Substitutions in an antibody Fv designed against a DUF6471 domain-containing protein

The target is a DUF6471 domain-containing protein from Pseudomonadota: MRNNANFISNLATHVYSDDWSEKAANKLKAELRLSGVGYGELVTRLAQIGVEDTYKGVATKITRGRFTFAFFMQCMKALGKNEVRLD

The starting Fv, with its heavy (HC) and light (LC) chains each numbered sequentially: VH: QVQLQQSGPRLVRPSQTLSLTCAISGDSISKSFADYSWIRQSPSRGLEWLGRTFYYRRWINDYAVSVKSRITVNPDTSRNQFTLQLNSVTPEDTALYYCAREASISDVGFGEHFLYWGQGTLVTVSS VL: QSALTQPASVSGSPGQSITISCTGTSSEVEDDYEVNWYQQHPDKAPKVLLYEDDERASGVSSRFSGSKSGNTASLTISGLQAEDQADYHCSSLGRRFQYVFGGGTKLTVL

Predicted complex (target, then binder):
Amino acid sequence: MRNNANFISNLATHVYSDDWSEKAANKLKAELRLSGVGYGELVTRLAQIGVEDTYKGVATKITRGRFTFAFFMQCMKALGKNEVRLD
Amino acid sequence: QVQLQQSGPRLVRPSQTLSLTCAISGDSISKSFADYSWIRQSPSRGLEWLGRTFYYRRWINDYAVSVKSRITVNPDTSRNQFTLQLNSVTPEDTALYYCAREASISDVGFGEHFLYWGQGTLVTVSS
Amino acid sequence: QSALTQPASVSGSPGQSITISCTGTSSEVEDDYEVNWYQQHPDKAPKVLLYEDDERASGVSSRFSGSKSGNTASLTISGLQAEDQADYHCSSLGRRFQYVFGGGTKLTVL
Repeated sequence: MRNNANFISNLATHVYSDDWSEKAANKLKAELRLSGVGYGELVTRLAQIGVEDTYKGVATKITRGRFTFAFFMQCMKALGKNEVRLD
Repeated sequence: QVQLQQSGPRLVRPSQTLSLTCAISGDSISKSFADYSWIRQSPSRGLEWLGRTFYYRRWINDYAVSVKSRITVNPDTSRNQFTLQLNSVTPEDTALYYCAREASISDVGFGEHFLYWGQGTLVTVSS
Repeated sequence: QSALTQPASVSGSPGQSITISCTGTSSEVEDDYEVNWYQQHPDKAPKVLLYEDDERASGVSSRFSGSKSGNTASLTISGLQAEDQADYHCSSLGRRFQYVFGGGTKLTVL
């Protein structure tokens, strides 16, 4: 009982998104830097796979870290990546 | 209140290596997820971004094409600092050198710009 | 050549408005891009004024405003004051996620 209550409390603490938003932003930015792909080039590549966006649209989503997983997958496809480590 | 404090010699002879250090306080280089860059300024070329180090699974460097063959930027997590080494310097490398850190998502006014700057170090390359 | 082109100098009188331009070329910057503006007083490090074309950094007076039309960004300083005399640099995240800077503009307040 006591351990279960602390476990649930700790899980609730882990669902706050600000730390995770920063991790997501940093991960996607790092993948772009490693590929040498800036936000403008990313917009061009996304358009080539049928995804419409703007420079400000991608830059905002990426720097805020609040993009969808679908958007992340689209970016990985635009970078030609078949796998991504989560660590 | 992130602060960057620079140190290093102000006079370097041609063909030698220019070495500068940037010490960080108010933040941890291993936890910030920000880029740590070196930027220099000369009357003839203005401000010029030289390169950065950042952590992604390992420490990664990214250098401007103009200096890529001669530059190394090294993090030192134990001293919470990072260094610039520029090899084979000539008088054209005489400049005011700055270290700088990008704004991060946790900063007011975050985005793709340099929010924190060191005080600058004027390095003269001459015989 | 700088990837971003700025006038070398501009001048104005106290109380006037002045504008500093920053024009990107397609060879060094992305096809679409955002501009940052830095102010630098003598013997001081640059300090960011504006980012994302028109967002003011914390503590920056509303006398500083930014705009962008096509490949030309503009910094406008209204109500010019003696303390505004400084160098002004535009900057952008260029191709390959590498930063580029304009050549700088020296503002003289007469």

Structures and outcomes alike come from a model's predictions of the interface, with nothing measured in the laboratory.

Candidate 1, LC Tyr33→Ala, is predicted to bind more tightly than the starting design. The tyrosine in CDR-L1 only grazes target Tyr55, whereas alanine sits against it, and LC Asp53 gains a salt bridge to target Lys56. The smaller side chain probably lets the light chain settle closer to this helix. The candidate becomes the running best.

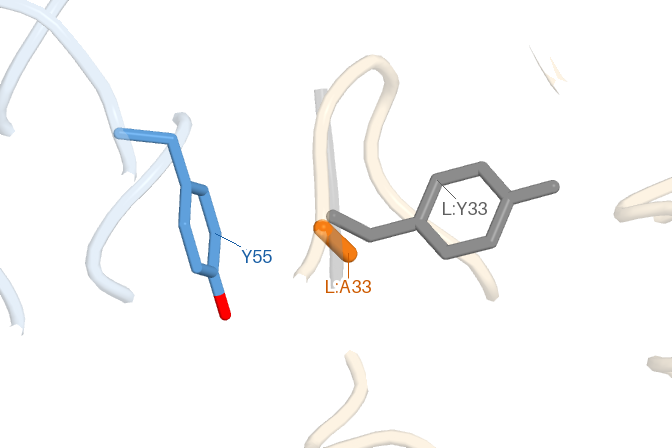
LC Tyr33→Ala beside target Tyr55, with the old side chain in gray, the new one in orange and the target in blue. Each close-up shows one of several predicted models, with close polar atoms joined by dashes; the text goes by what most predictions agree on, which may be fewer bonds.

Candidate 2, HC Tyr56→Gly/Ile105→Gln, destabilizes the modelled complex relative to the running best. In CDR-H2, Tyr56 lies across target Lys27, Ala30, Glu31 and Leu34 and hydrogen-bonds to that glutamate, while glycine merely brushes target Asn26. In CDR-H3, Gln105 keeps contact with target Glu22 but trades packing against target Ser21 and Arg64 for hydrogen bonds to the backbone of target Thr63 and Arg64. Losing the aromatic ring is a plausible cost, although neither substitution is tested alone. Both are dropped.

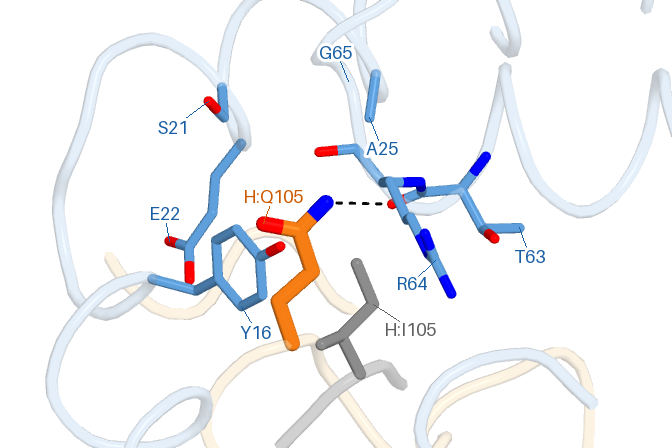
HC Ile105→Gln among target residues including Ser21, Glu22, Thr63 and Arg64.

Candidate 3, LC Glu55→Arg/Ala57→Pro, behaves in the model as an improved binder. Neither original CDR-L2 residue touches the target consistently, nor does the proline, and the new arginine lies near the like charge of target Arg64. HC Glu112 also loses its salt bridge to target Lys29, and LC Leu93 its contact with target Tyr39. The contacts do not explain the gain. Both substitutions join LC Ala33 in the running best.

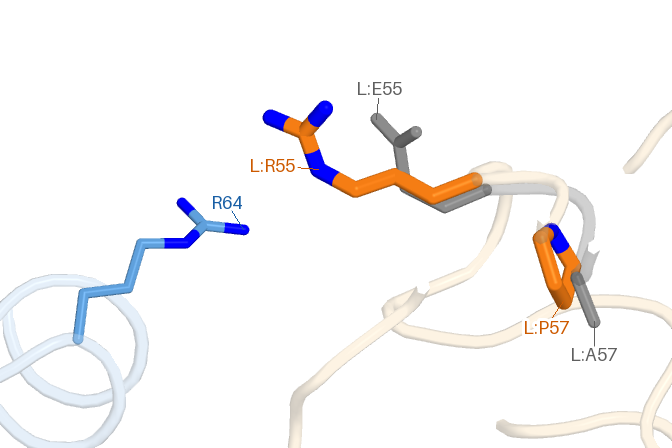
LC Glu55→Arg/Ala57→Pro shown with target Arg64.

Candidate 4, LC Phe97→Asp, produces looser predicted binding than the running best. The phenylalanine in CDR-L3 covers target Leu32, Arg33, Gly38 and Tyr39. Aspartate replaces that packing with a salt bridge to target Arg33, which apparently cannot make up for removing a ring from a partly nonpolar patch. The phenylalanine stays.

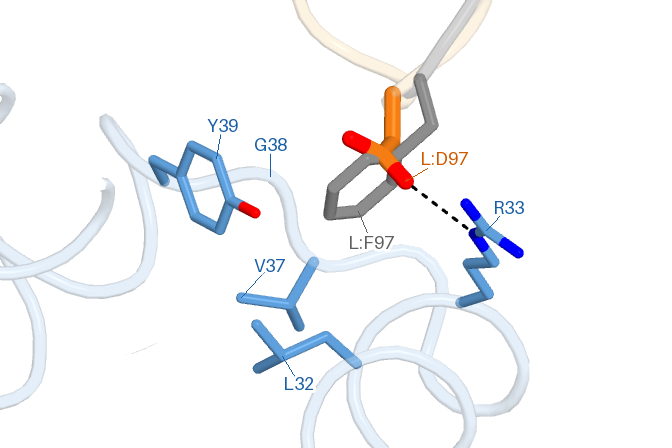
LC Phe97→Asp with target Leu32, Arg33, Val37, Gly38 and Tyr39.

Candidate 5, HC Arg57→Gly/Ile105→Tyr, is computed to be a worse binder than the running best. Arg57 in CDR-H2 forms a salt bridge with target Asp87 and rests against target Arg85, hydrogen-bonding to its backbone. Glycine gives up these interactions. HC Tyr105 keeps the isoleucine's partners and adds target Asp18 and a hydrogen bond to the backbone of target Arg64. The contacts point to the missing arginine as the likelier cause, but the effects cannot be separated. Neither substitution is kept.

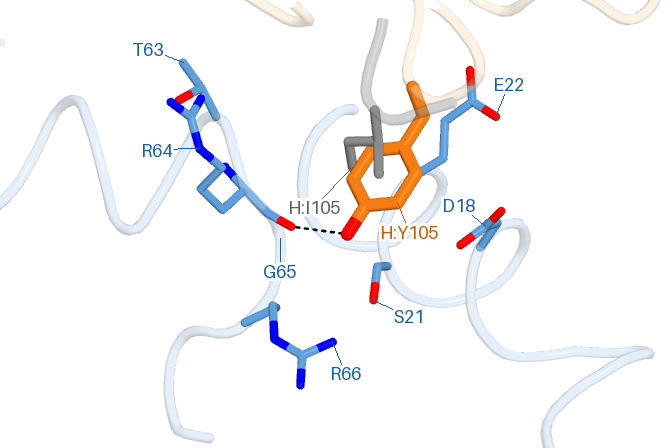
HC Ile105→Tyr among target residues including Asp18, Ser21, Glu22 and Arg64.

With candidate 6, HC Glu112→Trp, predicted binding moves sharply downward from the running best. This CDR-H3 glutamate hydrogen-bonds to target Tyr39 and fits against both that ring and target Thr63. Tryptophan finds no lasting contact, and HC Ile105 and Phe110 both come away from target Arg64. The indole is probably too bulky for this polar site and disturbs the loop. It is not carried forward.

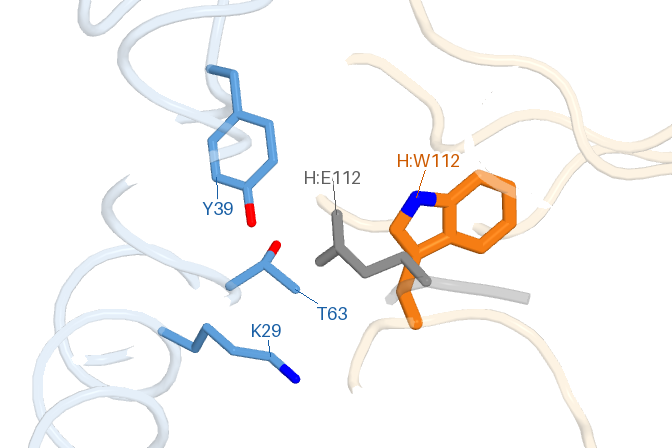
HC Glu112→Trp with target Lys29, Tyr39 and Thr63.

Candidate 7, LC Glu30→Arg/Glu34→Arg, is predicted to bind far more loosely than the running best. In CDR-L1, position 30 exchanges glancing contacts with target Gly40, Glu41 and Tyr55 for an equally faint touch on target Thr44. LC Arg34 still meets target Tyr55, but the salt bridges from LC Glu34 and Asp53 to target Lys56 disappear. Reversing two charges may make the loop a poor match for a surface bearing this lysine, though each substitution's share is unknown. The pair is discarded.

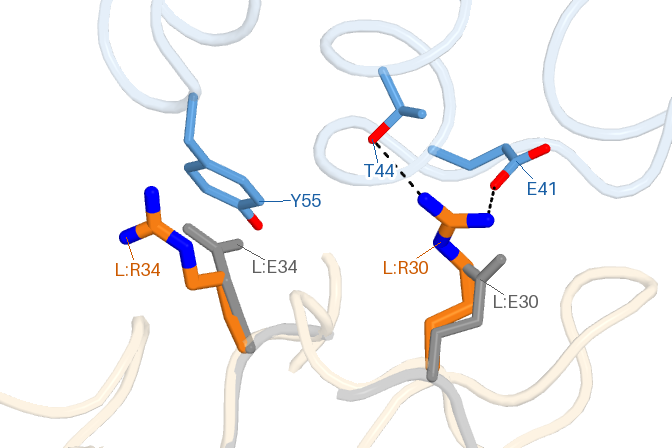
LC Glu30→Arg/Glu34→Arg with target Glu41, Thr44 and Tyr55, the old binder superimposed on the new pose.

Candidate 8, HC Asp35→Gln, makes the modelled complex less stable than that of the running best. The CDR-H1 aspartate forms a salt bridge with target Arg33, which neutral glutamine reduces to a hydrogen bond. HC Phe33 also loses contact with target Glu22 and Lys23, and HC Arg52 with target Arg33. Although HC Glu112 now pairs with that target arginine, a short acidic side chain at HC position 35 seems the better partner. The aspartate is retained.

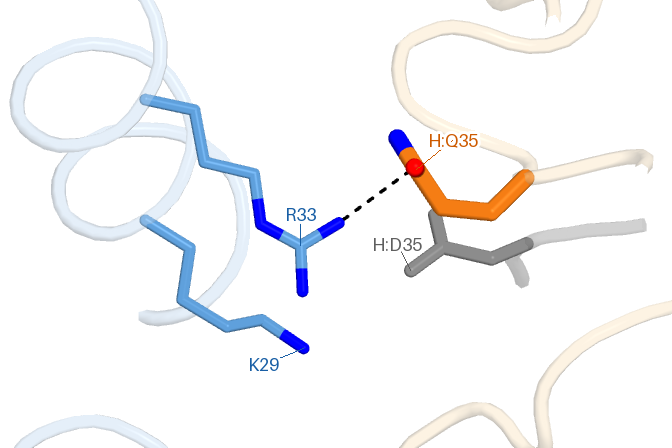
HC Asp35→Gln with target Lys29 and Arg33.

Candidate 9, LC Ala33→Met, behaves in the model as a weaker binder than the running best. Despite its greater reach, methionine only skims target Tyr55, where alanine makes close contact. Together with candidate 1, this suggests that there is little room for a side chain here. Alanine stays.

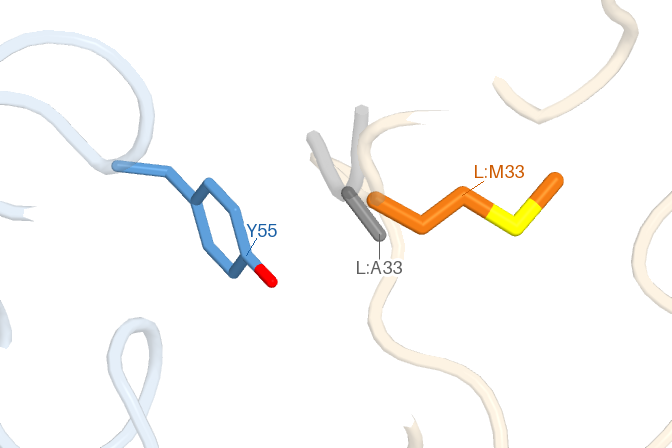
LC Ala33→Met beside target Tyr55.

Candidate 10, HC Asp35→Gly/Ile105→Ser, produces much looser predicted binding than the running best. Glycine removes the salt bridge to target Arg33, and serine loses the isoleucine's packing against target Ser21, Glu22 and Arg64. Neither new residue holds a contact, the Fv shifts on the target, and HC Phe33 and Arg52 lose packing too. Weakening two separate attachment points probably accounts for the size of the drop. Neither substitution is kept.

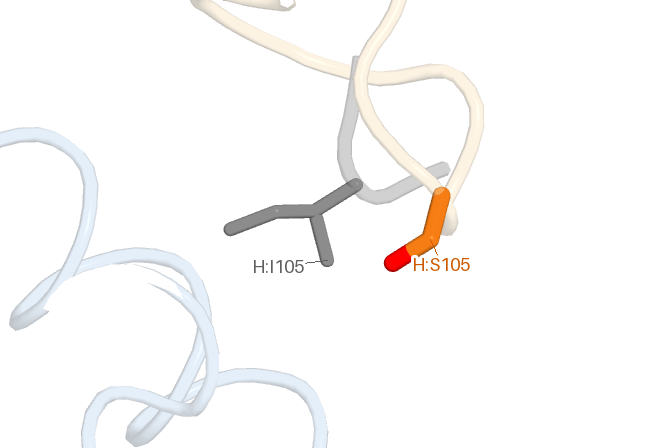
HC Ile105→Ser, with the old binder superimposed on the new pose and no target residue near enough to draw.

Candidate 11, HC Phe110→Ala, is computed to be about as good a binder as the running best. The CDR-H3 phenylalanine leans on target Arg64, while alanine has only marginal contact with target Thr63 and Arg64. The ring therefore appears to contribute little, even though it lies in the interface. The running best is unchanged.

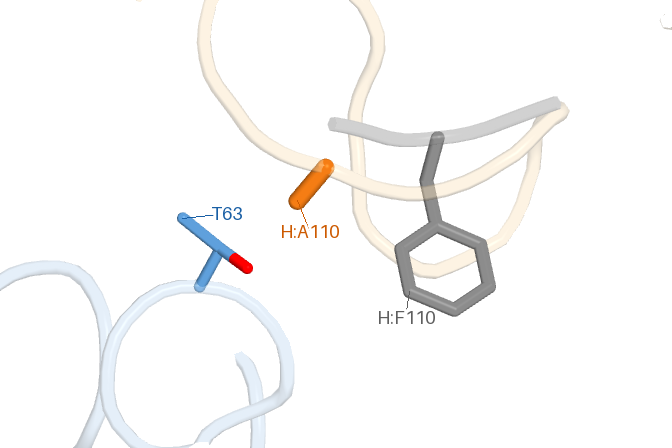
HC Phe110→Ala near target Thr63, with the old binder superimposed on the new pose.

With candidate 12, LC Glu30→Ile, predicted binding falls far below the running best. The glutamate only lightly touches target Gly40, Glu41 and Tyr55, and isoleucine makes no persistent contact. The Fv nevertheless changes position: HC Phe33 leaves target Glu22, Lys23 and Asn26, while HC Ile105 and Phe110 move onto that asparagine. The faint local contacts do not explain so large a loss, and the glutamate may instead help maintain the shape or charge of CDR-L1. It is retained.

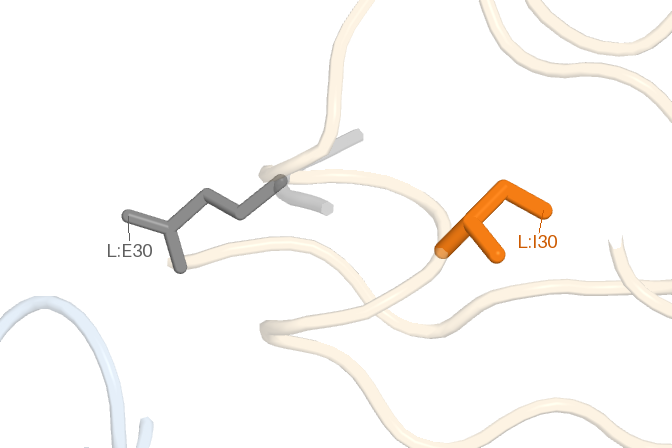
LC Glu30→Ile, with the old binder overlaid on the new pose and no target residue near enough to draw.

Candidate 13, LC Ala33→Phe, is predicted to bind far more loosely than the running best. Phenylalanine loses alanine's contact with target Tyr55 and finds no other, and the salt bridge between HC Arg57 and target Asp87 is lost. Tyrosine, methionine and phenylalanine all fare worse than alanine here, which points to size as the constraint. The substitution is dropped.

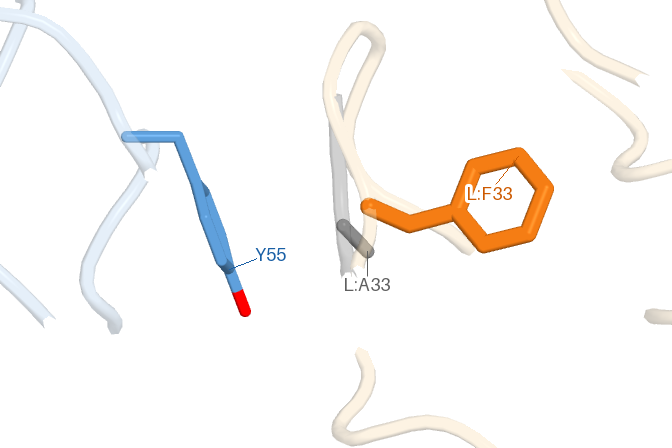
LC Ala33→Phe beside target Tyr55.

Candidate 14, HC Phe54→His, destabilizes the modelled complex relative to the running best. The CDR-H2 phenylalanine rests against target Ala30 and Arg33, which histidine scarcely reaches. A smaller, more polar ring is presumably a poorer cover for the alanine's methyl group and the arginine's aliphatic stem. Phenylalanine is kept.

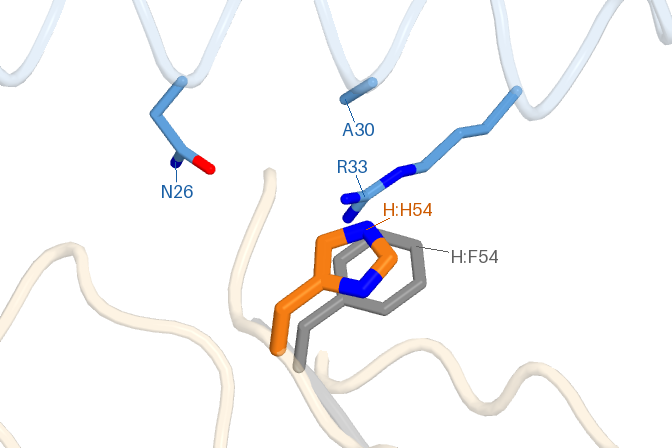
HC Phe54→His with target Asn26, Ala30 and Arg33.

Candidate 15, LC Glu34→Leu, behaves in the model as an improved binder. Leucine keeps the contact with target Tyr55 and lies against target Lys56 in place of the glutamate's salt bridge. LC Asp53 also loses its bridge to that lysine, while HC Arg57 gains a hydrogen bond to the backbone of target Asp87. Nonpolar contact with the ring and the lysine's methylene chain may be worth more than ion pairs that must compete with water. The substitution is added to the running best.

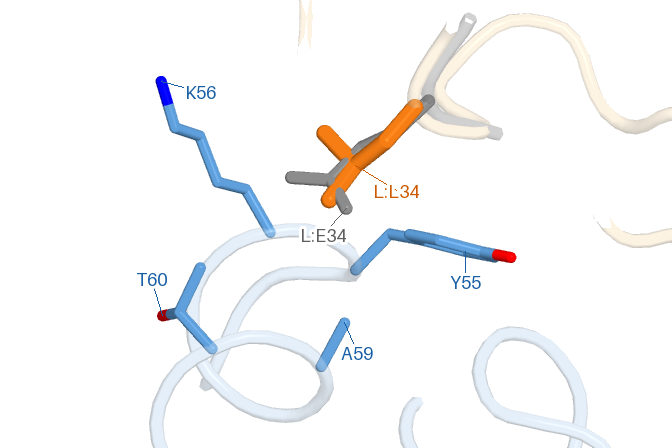
LC Glu34→Leu with target Tyr55, Lys56, Ala59 and Thr60.

Candidate 16, HC Glu112→Trp, now alongside LC Leu34, produces much looser predicted binding than the running best. Here the glutamate has a salt bridge to target Lys29 as well as its hydrogen bond to target Tyr39 and its packing against target Tyr39 and Thr63. Tryptophan loses all of these. The agreement with candidate 6 supports the inference that this site suits a compact acidic group, and glutamate stays.

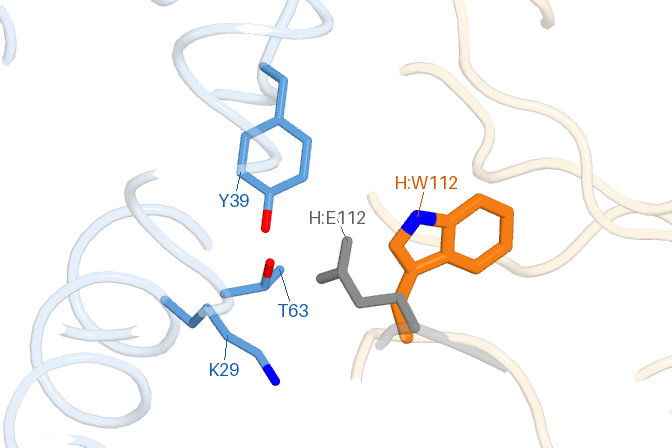
HC Glu112→Trp shown with target Lys29, Tyr39 and Thr63.

Candidate 17, LC Asp32→Glu, is computed to be about as good a binder as the running best. Both side chains in CDR-L1 lie against target Tyr55, and HC Ile105 gains a backbone hydrogen bond with target Glu22 to no evident benefit. The position seems to tolerate an extra methylene when the charge is preserved. The substitution is not carried forward.

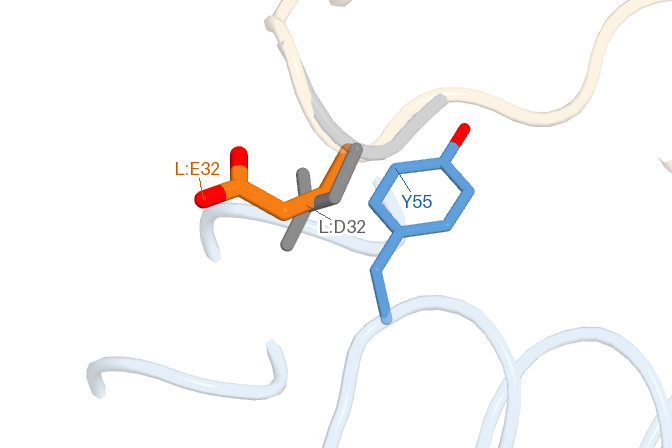
LC Asp32→Glu beside target Tyr55.

The best design overall is candidate 15, which carries LC Tyr33→Ala/Glu34→Leu/Glu55→Arg/Ala57→Pro and an unchanged HC. It is predicted to bind far better than the starting design, and its interface is modelled with confidence.

Its sequence: VH: QVQLQQSGPRLVRPSQTLSLTCAISGDSISKSFADYSWIRQSPSRGLEWLGRTFYYRRWINDYAVSVKSRITVNPDTSRNQFTLQLNSVTPEDTALYYCAREASISDVGFGEHFLYWGQGTLVTVSS VL: QSALTQPASVSGSPGQSITISCTGTSSEVEDDALVNWYQQHPDKAPKVLLYEDDRRPSGVSSRFSGSKSGNTASLTISGLQAEDQADYHCSSLGRRFQYVFGGGTKLTVL

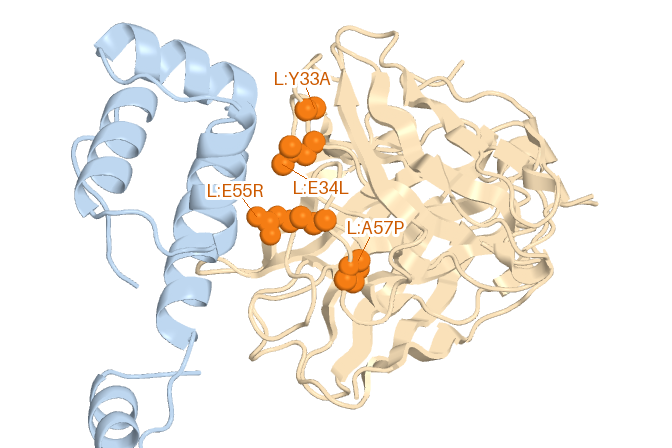
The whole final complex, with the target in pale blue, the binder in pale orange and the side chains that differ from the start as orange spheres.

The predictions favor a binder that combines acidic and aromatic side chains around the target stretch from Lys29 to Tyr39. HC Asp35 pairs with target Arg33, HC Glu112 engages target Lys29 and Tyr39, and HC Phe54 and LC Phe97 cover the neighboring surface. HC Tyr56, Arg57 and Ile105 extend the interface and appear worth keeping, although they are changed only in pairs of substitutions. Against target Tyr55 and Lys56, the predictions favor a small residue at LC position 33 and a nonpolar one such as leucine at LC position 34. They also favor LC Glu30, and LC Arg55 together with Pro57, for reasons the contacts leave unclear. HC position 110 tolerates alanine, and LC position 32 accepts either acidic residue.

The changes the predictions disfavor are bulk at LC position 33, tryptophan at HC position 112, loss of the acid at HC position 35 or LC position 30, and polar replacements for HC Phe54 or LC Phe97, even where the replacement brings a new salt bridge.